# Reviewing substitutions in a cytochrome c minibinder

A tryptophan at the end of a helix is the landmark of this site on cytochrome c from Gammaproteobacteria. Around it lie a second tryptophan, charged helical surfaces and, farther off, a leucine-rich stretch.

Target sequence: MRHDNNAKLAGKTLAAIALMATLSACGGGGDGGGNTVVNQLPVAFDAIKVALINKASDPYWSATWNNPQTDRDFRELEHLAYQVQLGGELLQVPGTGQADAELAADPRWLELAEQLSQDGARAVNAVRSRNTDLMQRAGGQLIETCETCHREFAPQLPTLDQLSNATPAPGVSL

Starting minibinder, 77 residues: MIEKVKEFLEKYPDAVSEEISAEFILKVLENSKSFTVEEFKNGSLKIKIFMPQGVLVKIYLDAKEGGKAKYYREPVR

A model of the two together, with the target as the first chain:
Amino acid sequence: MRHDNNAKLAGKTLAAIALMATLSACGGGGDGGGNTVVNQLPVAFDAIKVALINKASDPYWSATWNNPQTDRDFRELEHLAYQVQLGGELLQVPGTGQADAELAADPRWLELAEQLSQDGARAVNAVRSRNTDLMQRAGGQLIETCETCHREFAPQLPTLDQLSNATPAPGVSL
Amino acid sequence: MIEKVKEFLEKYPDAVSEEISAEFILKVLENSKSFTVEEFKNGSLKIKIFMPQGVLVKIYLDAKEGGKAKYYREPVR
Repeated sequence: MRHDNNAKLAGKTLAAIALMATLSACGGGGDGGGNTVVNQLPVAFDAIKVALINKASDPYWSATWNNPQTDRDFRELEHLAYQVQLGGELLQVPGTGQADAELAADPRWLELAEQLSQDGARAVNAVRSRNTDLMQRAGGQLIETCETCHREFAPQLPTLDQLSNATPAPGVSL
Repeated sequence: MIEKVKEFLEKYPDAVSEEISAEFILKVLENSKSFTVEEFKNGSLKIKIFMPQGVLVKIYLDAKEGGKAKYYREPVR
């Protein structure tokens, strides 16, 4: 019924998941509990953001200001840039966090996650060129992507304006 | 620590961006629980500001770009 691609997907990789029945195709529809392929990360988006994206993006930006000189310096910068790219890709697949599946289905979330992946790819290319101006420009675009995403998907965070004007008041729900 | 930030902002009076000014930076620092300032070889500063609201503000002041500021906010973890 499914060719090797679909039947192999249904038969080889994901038979253990008995949930939604309809990720595969069919003659006659995927109606009566056809093959289901569940594509989910084994970790939460929060872990990806903290341990991978944030862990790489902050040192990448800072390291360009320390005037990288050696092959080792550029190799380490390239690794950090790859981690950002990887993080952007991983945020496009549902994680185990409570809201992650909803986010991974949100077109705007996916657009920003893809933008983050492109920021990482741009940084990789800049580091390989050893062009400090390009490396710093890529880092700036990365920082802007961070704030854009947080502004749209964490609107409960107080803005800088609210933080600058707040006398120590609860800022959580501003 | 705050003197280093003030010196930078005086040296780069055009460090104003649409969303962040020298006055904003100083006010946020005054309202903070704590902060750190890291100075880099190229004269740039990175400021991490822990706000009592549970927000971490990271500000990047770029000496090579006339003191231009970029920032993002995140929950304290």

All structures and effects on binding are computed, not measured, and may be mistaken. Each design is made from the best so far, called the template, and compared with it.

## K27L

K27L, in the binder's second helix, is predicted to leave binding about the same. Lysine rests against target S164, which leucine only grazes, so this contact seems to contribute little. The template keeps K27.

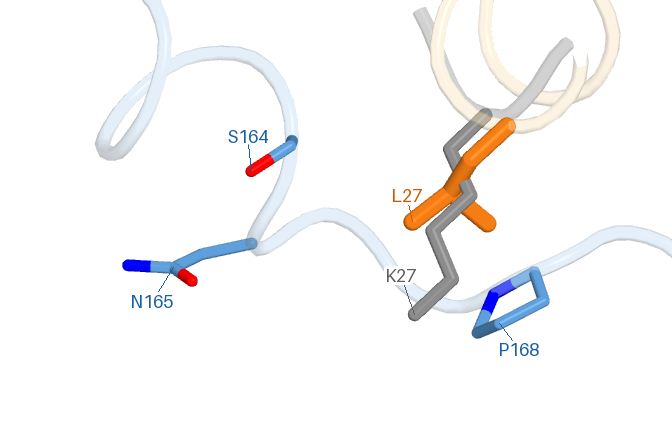
K27L beside target S164, N165 and P168, with the old side chain gray, the new one orange and target residues blue. Throughout, dashed lines are the polar contacts of just the one model drawn; the text follows the consensus of the predictions, so the two can differ.

## Y72I

Predicted binding holds steady with Y72I, in the fourth strand. Tyrosine hydrogen-bonds to target N54 and lies against I143, C146, E147 and H150. Isoleucine retains only I143 and C146, suggesting that this nonpolar patch is the part worth covering. The template is unchanged.

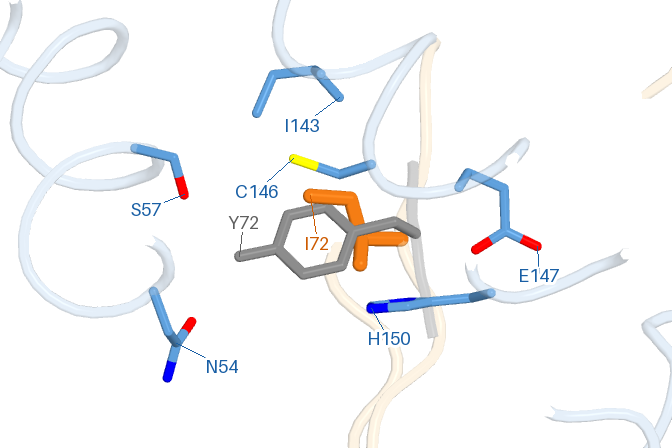
Y72I among target N54, I143, C146, E147 and H150.

## Y71E and P75L

Together, Y71E and P75L in the fourth strand are predicted to impair binding severely. In the template, the tyrosine covers target E147 and L160 and hydrogen-bonds to R151, while the proline meets target L157. The new complex cannot be modelled reliably. Repulsion from target E147 is plausible, but either substitution could be responsible, and both are dropped.

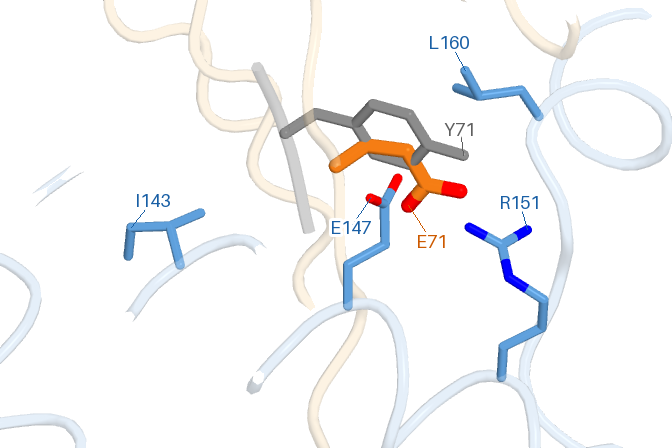
Y71E with target I143, E147, R151 and L160.

## G67F

The loop substitution G67F is predicted to improve binding, and it enters the template. Glycine has no lasting contact, whereas phenylalanine lies against target Q136 and R137. Their polar tips sit on hydrocarbon stems, and covering these with a ring probably helps. Binder D62 also gains hydrogen bonds to target W65 and Q136.

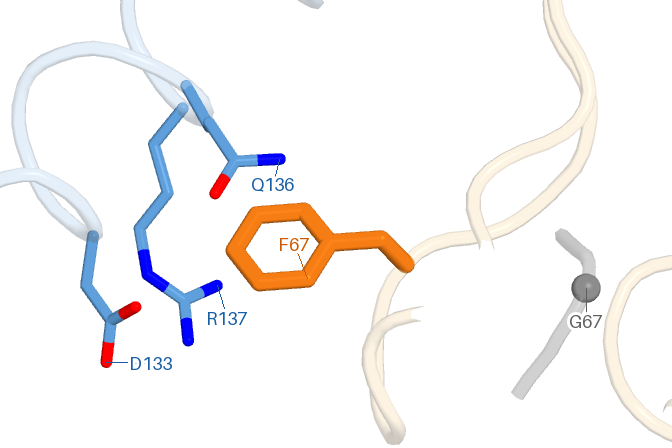
G67F near target D133, Q136 and R137, with the old binder laid onto the new pose.

## Q53S

Shortening a loop side chain with Q53S has a neutral predicted effect. Glutamine leans on target P158, which serine hardly reaches. New contacts elsewhere, including binder V55 with target L157, may compensate. The template retains glutamine.

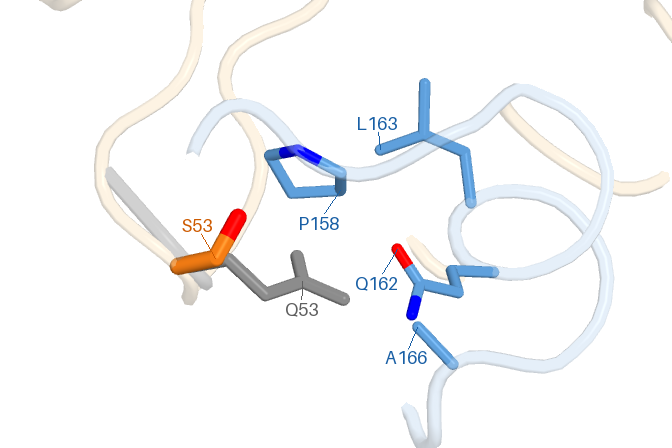
Q53S beside target P158, Q162, L163 and A166.

## R73L

R73L, in the fourth strand, is predicted to impair binding and is set aside. Arginine forms a salt bridge with target E147 and hydrogen-bonds to the backbone of L157 and P158. Leucine keeps a backbone hydrogen bond to target H150 and touches P158 and L163, but this packing apparently cannot replace the polar network.

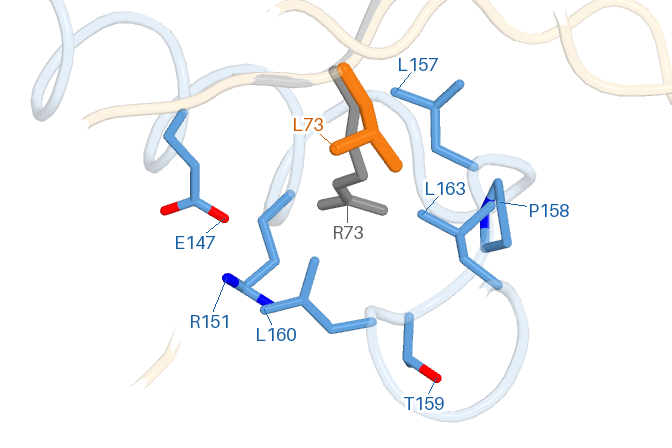
R73L among target E147, L157, P158 and L163.

## R77K

At the binder's C-terminus, R77K makes no appreciable difference to predicted binding. Arginine pairs with target D46 and rests on V50, while lysine finds no stable partner. These terminal contacts look dispensable, though the template keeps arginine.

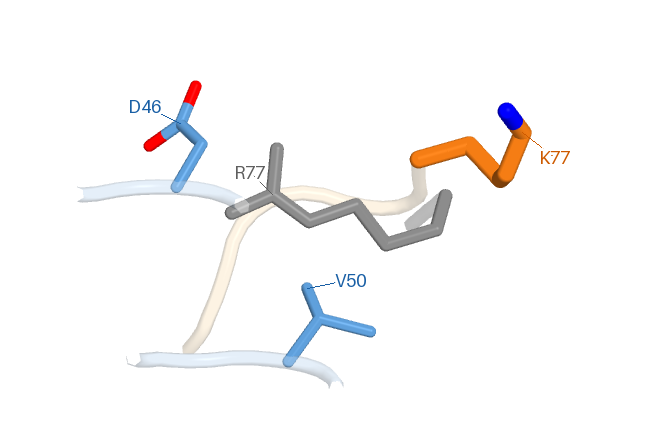
R77K with target D46 and V50.

## E19Q and K64I

The loop substitutions E19Q and K64I are predicted to impair binding greatly, and neither is kept. Binder position 19 loses its contact with target L160. Isoleucine at 64 touches target Q136 but gives up lysine's salt bridge to D133 and hydrogen bonds to T132 and Q136. Losing those polar bonds is a reasonable explanation, although the two substitutions are not separated.

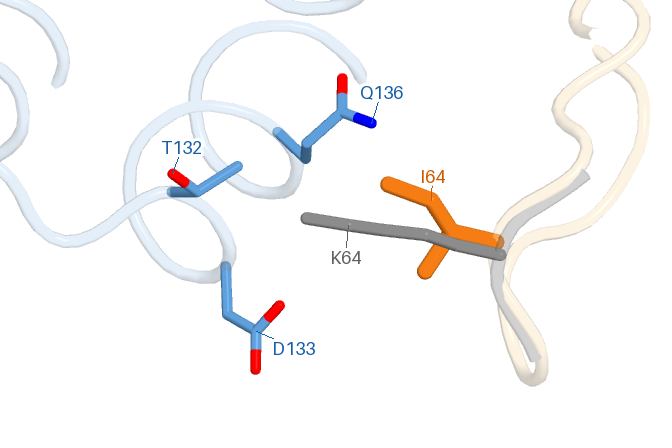
K64I near target T132, D133 and Q136.

## D62P

D62P, in a binder loop, is predicted to improve binding and is carried forward. Aspartate touches target W65 and hydrogen-bonds to it and Q136; proline sits against both W61 and W65. Its nonpolar ring suits tryptophan faces and may also steady the loop. That seems to outweigh the lost polar contacts, which include binder K48's salt bridge to target D58.

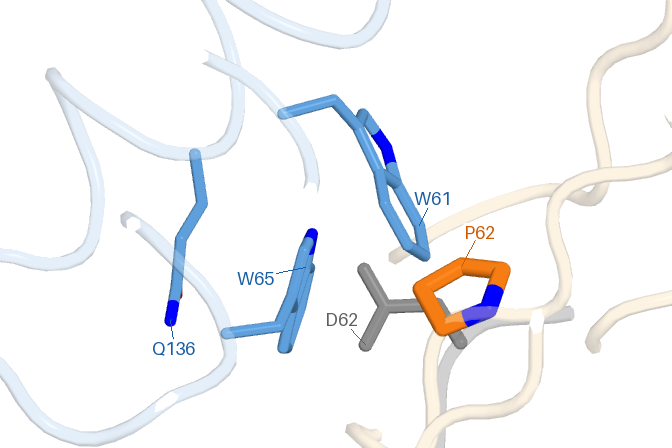
D62P beside target W61, W65 and Q136.

## Y71W

Enlarging a fourth-strand ring with Y71W leaves predicted binding level. Tryptophan covers target E147 and L160 as tyrosine does, but lacks the hydrogen bond that tyrosine makes to E147 in this template. The hydroxyl therefore appears optional. Tyrosine stays.

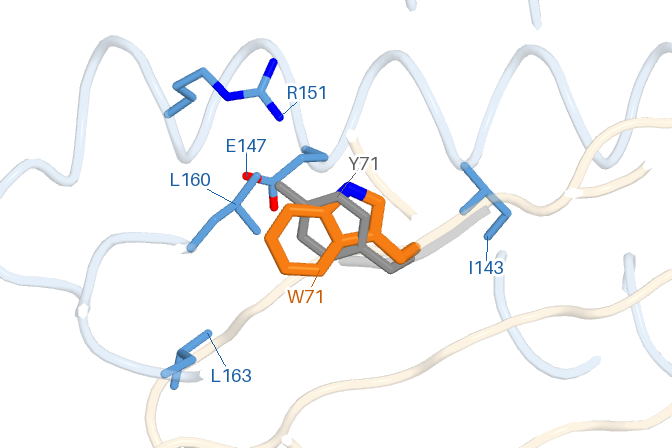
Y71W among target E147, R151, L160 and L163.

## K27E and K41M

No clear change in binding is predicted for K27E in the second helix with K41M in a loop. Glutamate preserves the contact with target S164. Methionine touches target N66 and extends to N67, but the position's backbone hydrogen bond to N66 disappears. The trade may be even, and neither substitution is adopted.

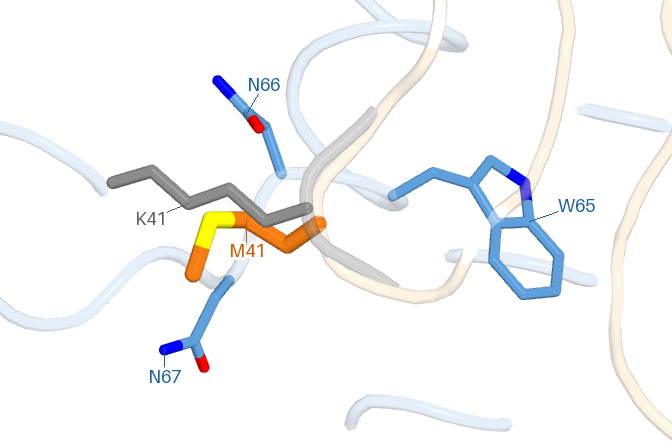
K41M with target W65, N66 and N67.

## E74F

E74F, in the fourth strand, is predicted to impair binding sharply and is discarded. Glutamate only skims target N54, H150 and L157, while phenylalanine settles against N54. Elsewhere, binder F40, S44 and K46 lose their packing against target W61, W65 and D58 respectively, although binder K48 regains its salt bridge. The bulky ring may shift the binder's sheet away from the tryptophans.

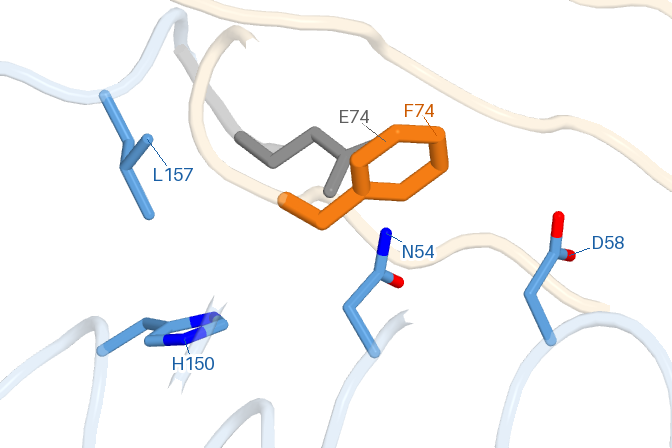
E74F among target N54, D58, H150 and L157.

## E19I

With the loop substitution E19I, predicted binding is essentially unchanged. Glutamate pairs with target R151 and contacts L160; isoleucine merely brushes L160. The charge thus seems unnecessary, which points toward K64I in the earlier pair without proving it responsible. The template keeps E19.

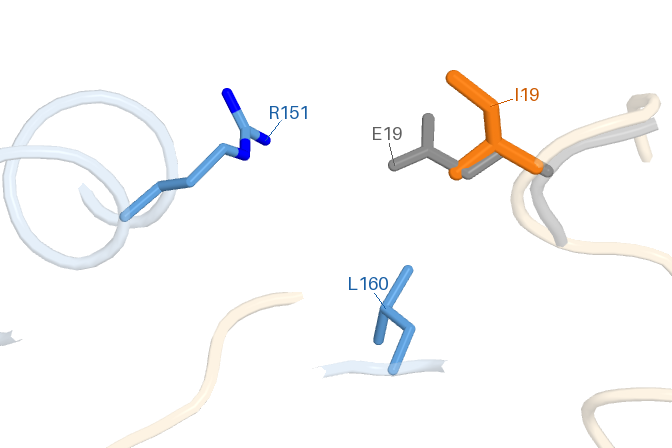
E19I beside target R151 and L160.

## P62I and Y71I

Combining P62I and Y71I is predicted to preserve binding without improving it, so the template stands. In the loop, isoleucine meets target W61 and W65 as proline does, suggesting that nonpolar contact matters more than rigidity. On the strand, isoleucine keeps target L160 but loses E147, so an aromatic ring does not look essential there.

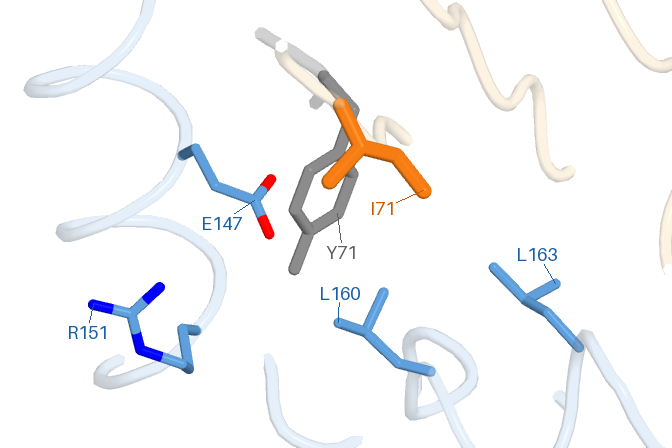
Y71I near target E147, R151, L160 and L163.

## K27T and Y72I

K27T and Y72I together are predicted to improve binding, and both join the template. On the helix, threonine maintains the contact with target S164. On the strand, isoleucine again keeps target I143 and C146 while giving up N54, E147 and H150. Binder K48 recovers its salt bridge to target D58. Y72I alone is neutral on an earlier template and K27T is untested alone, so neither can take the credit, and the contacts offer no clear explanation.

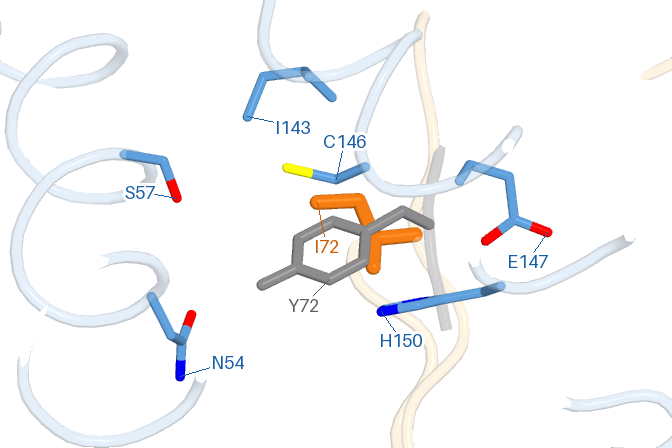
Y72I with target N54, I143, C146, E147 and H150.

## F67G

Restoring the loop glycine with F67G is predicted to impair binding. Phenylalanine here spans target W65, Q136 and R137, and glycine holds none of them. The reversal supports the value of filling this space, and F67 remains.

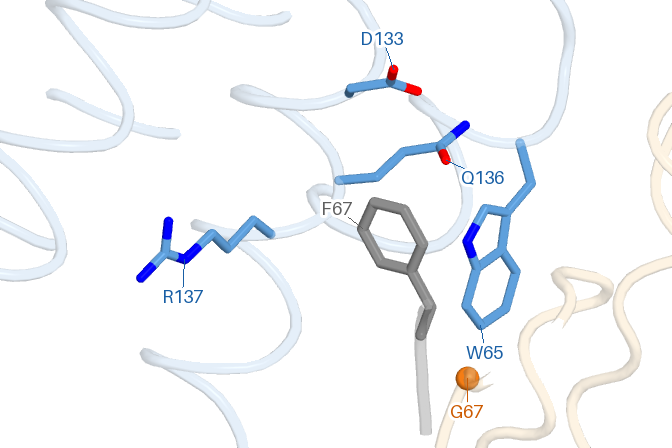
F67G beside target W65, D133, Q136 and R137.

## The resulting design

The best design overall carries K27T, D62P, G67F and Y72I. It is predicted to bind far better than the start, with a confidently modelled interface.

Final sequence: MIEKVKEFLEKYPDAVSEEISAEFILTVLENSKSFTVEEFKNGSLKIKIFMPQGVLVKIYLPAKEGFKAKYIREPVR

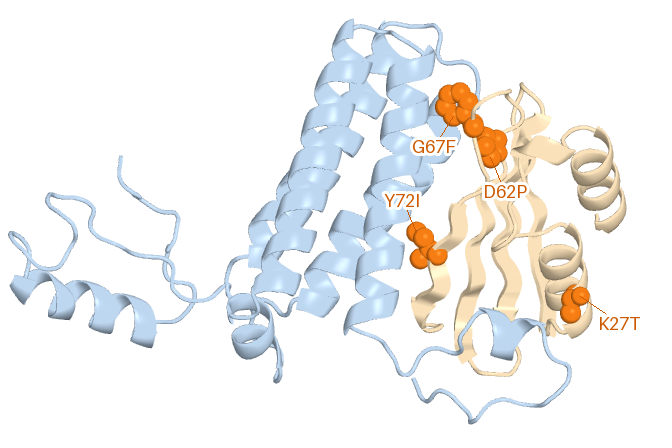
The whole final complex, with the target pale blue, the binder pale orange and side chains that differ from the start as orange spheres.

## What this target wants

The predictions favor nonpolar cover around the target's tryptophans: proline, or possibly isoleucine, at binder position 62 against target W61 and W65, and phenylalanine at binder position 67 across target W65, Q136 and R137. Along the fourth strand, they accept aromatic or branched nonpolar side chains at 71, facing target L160, and at 72, facing target I143 and C146.

The polar residues they favor keeping are binder R73, which links target E147 to the backbone of L157 and P158, and probably binder K64, opposite target D133. Binder positions 19, 27, 41, 53 and 77 appear more tolerant. The predictions argue against glycine at binder position 67, leucine at 73 and a bulky ring at 74, and against pairing Y71E with P75L or E19Q with K64I.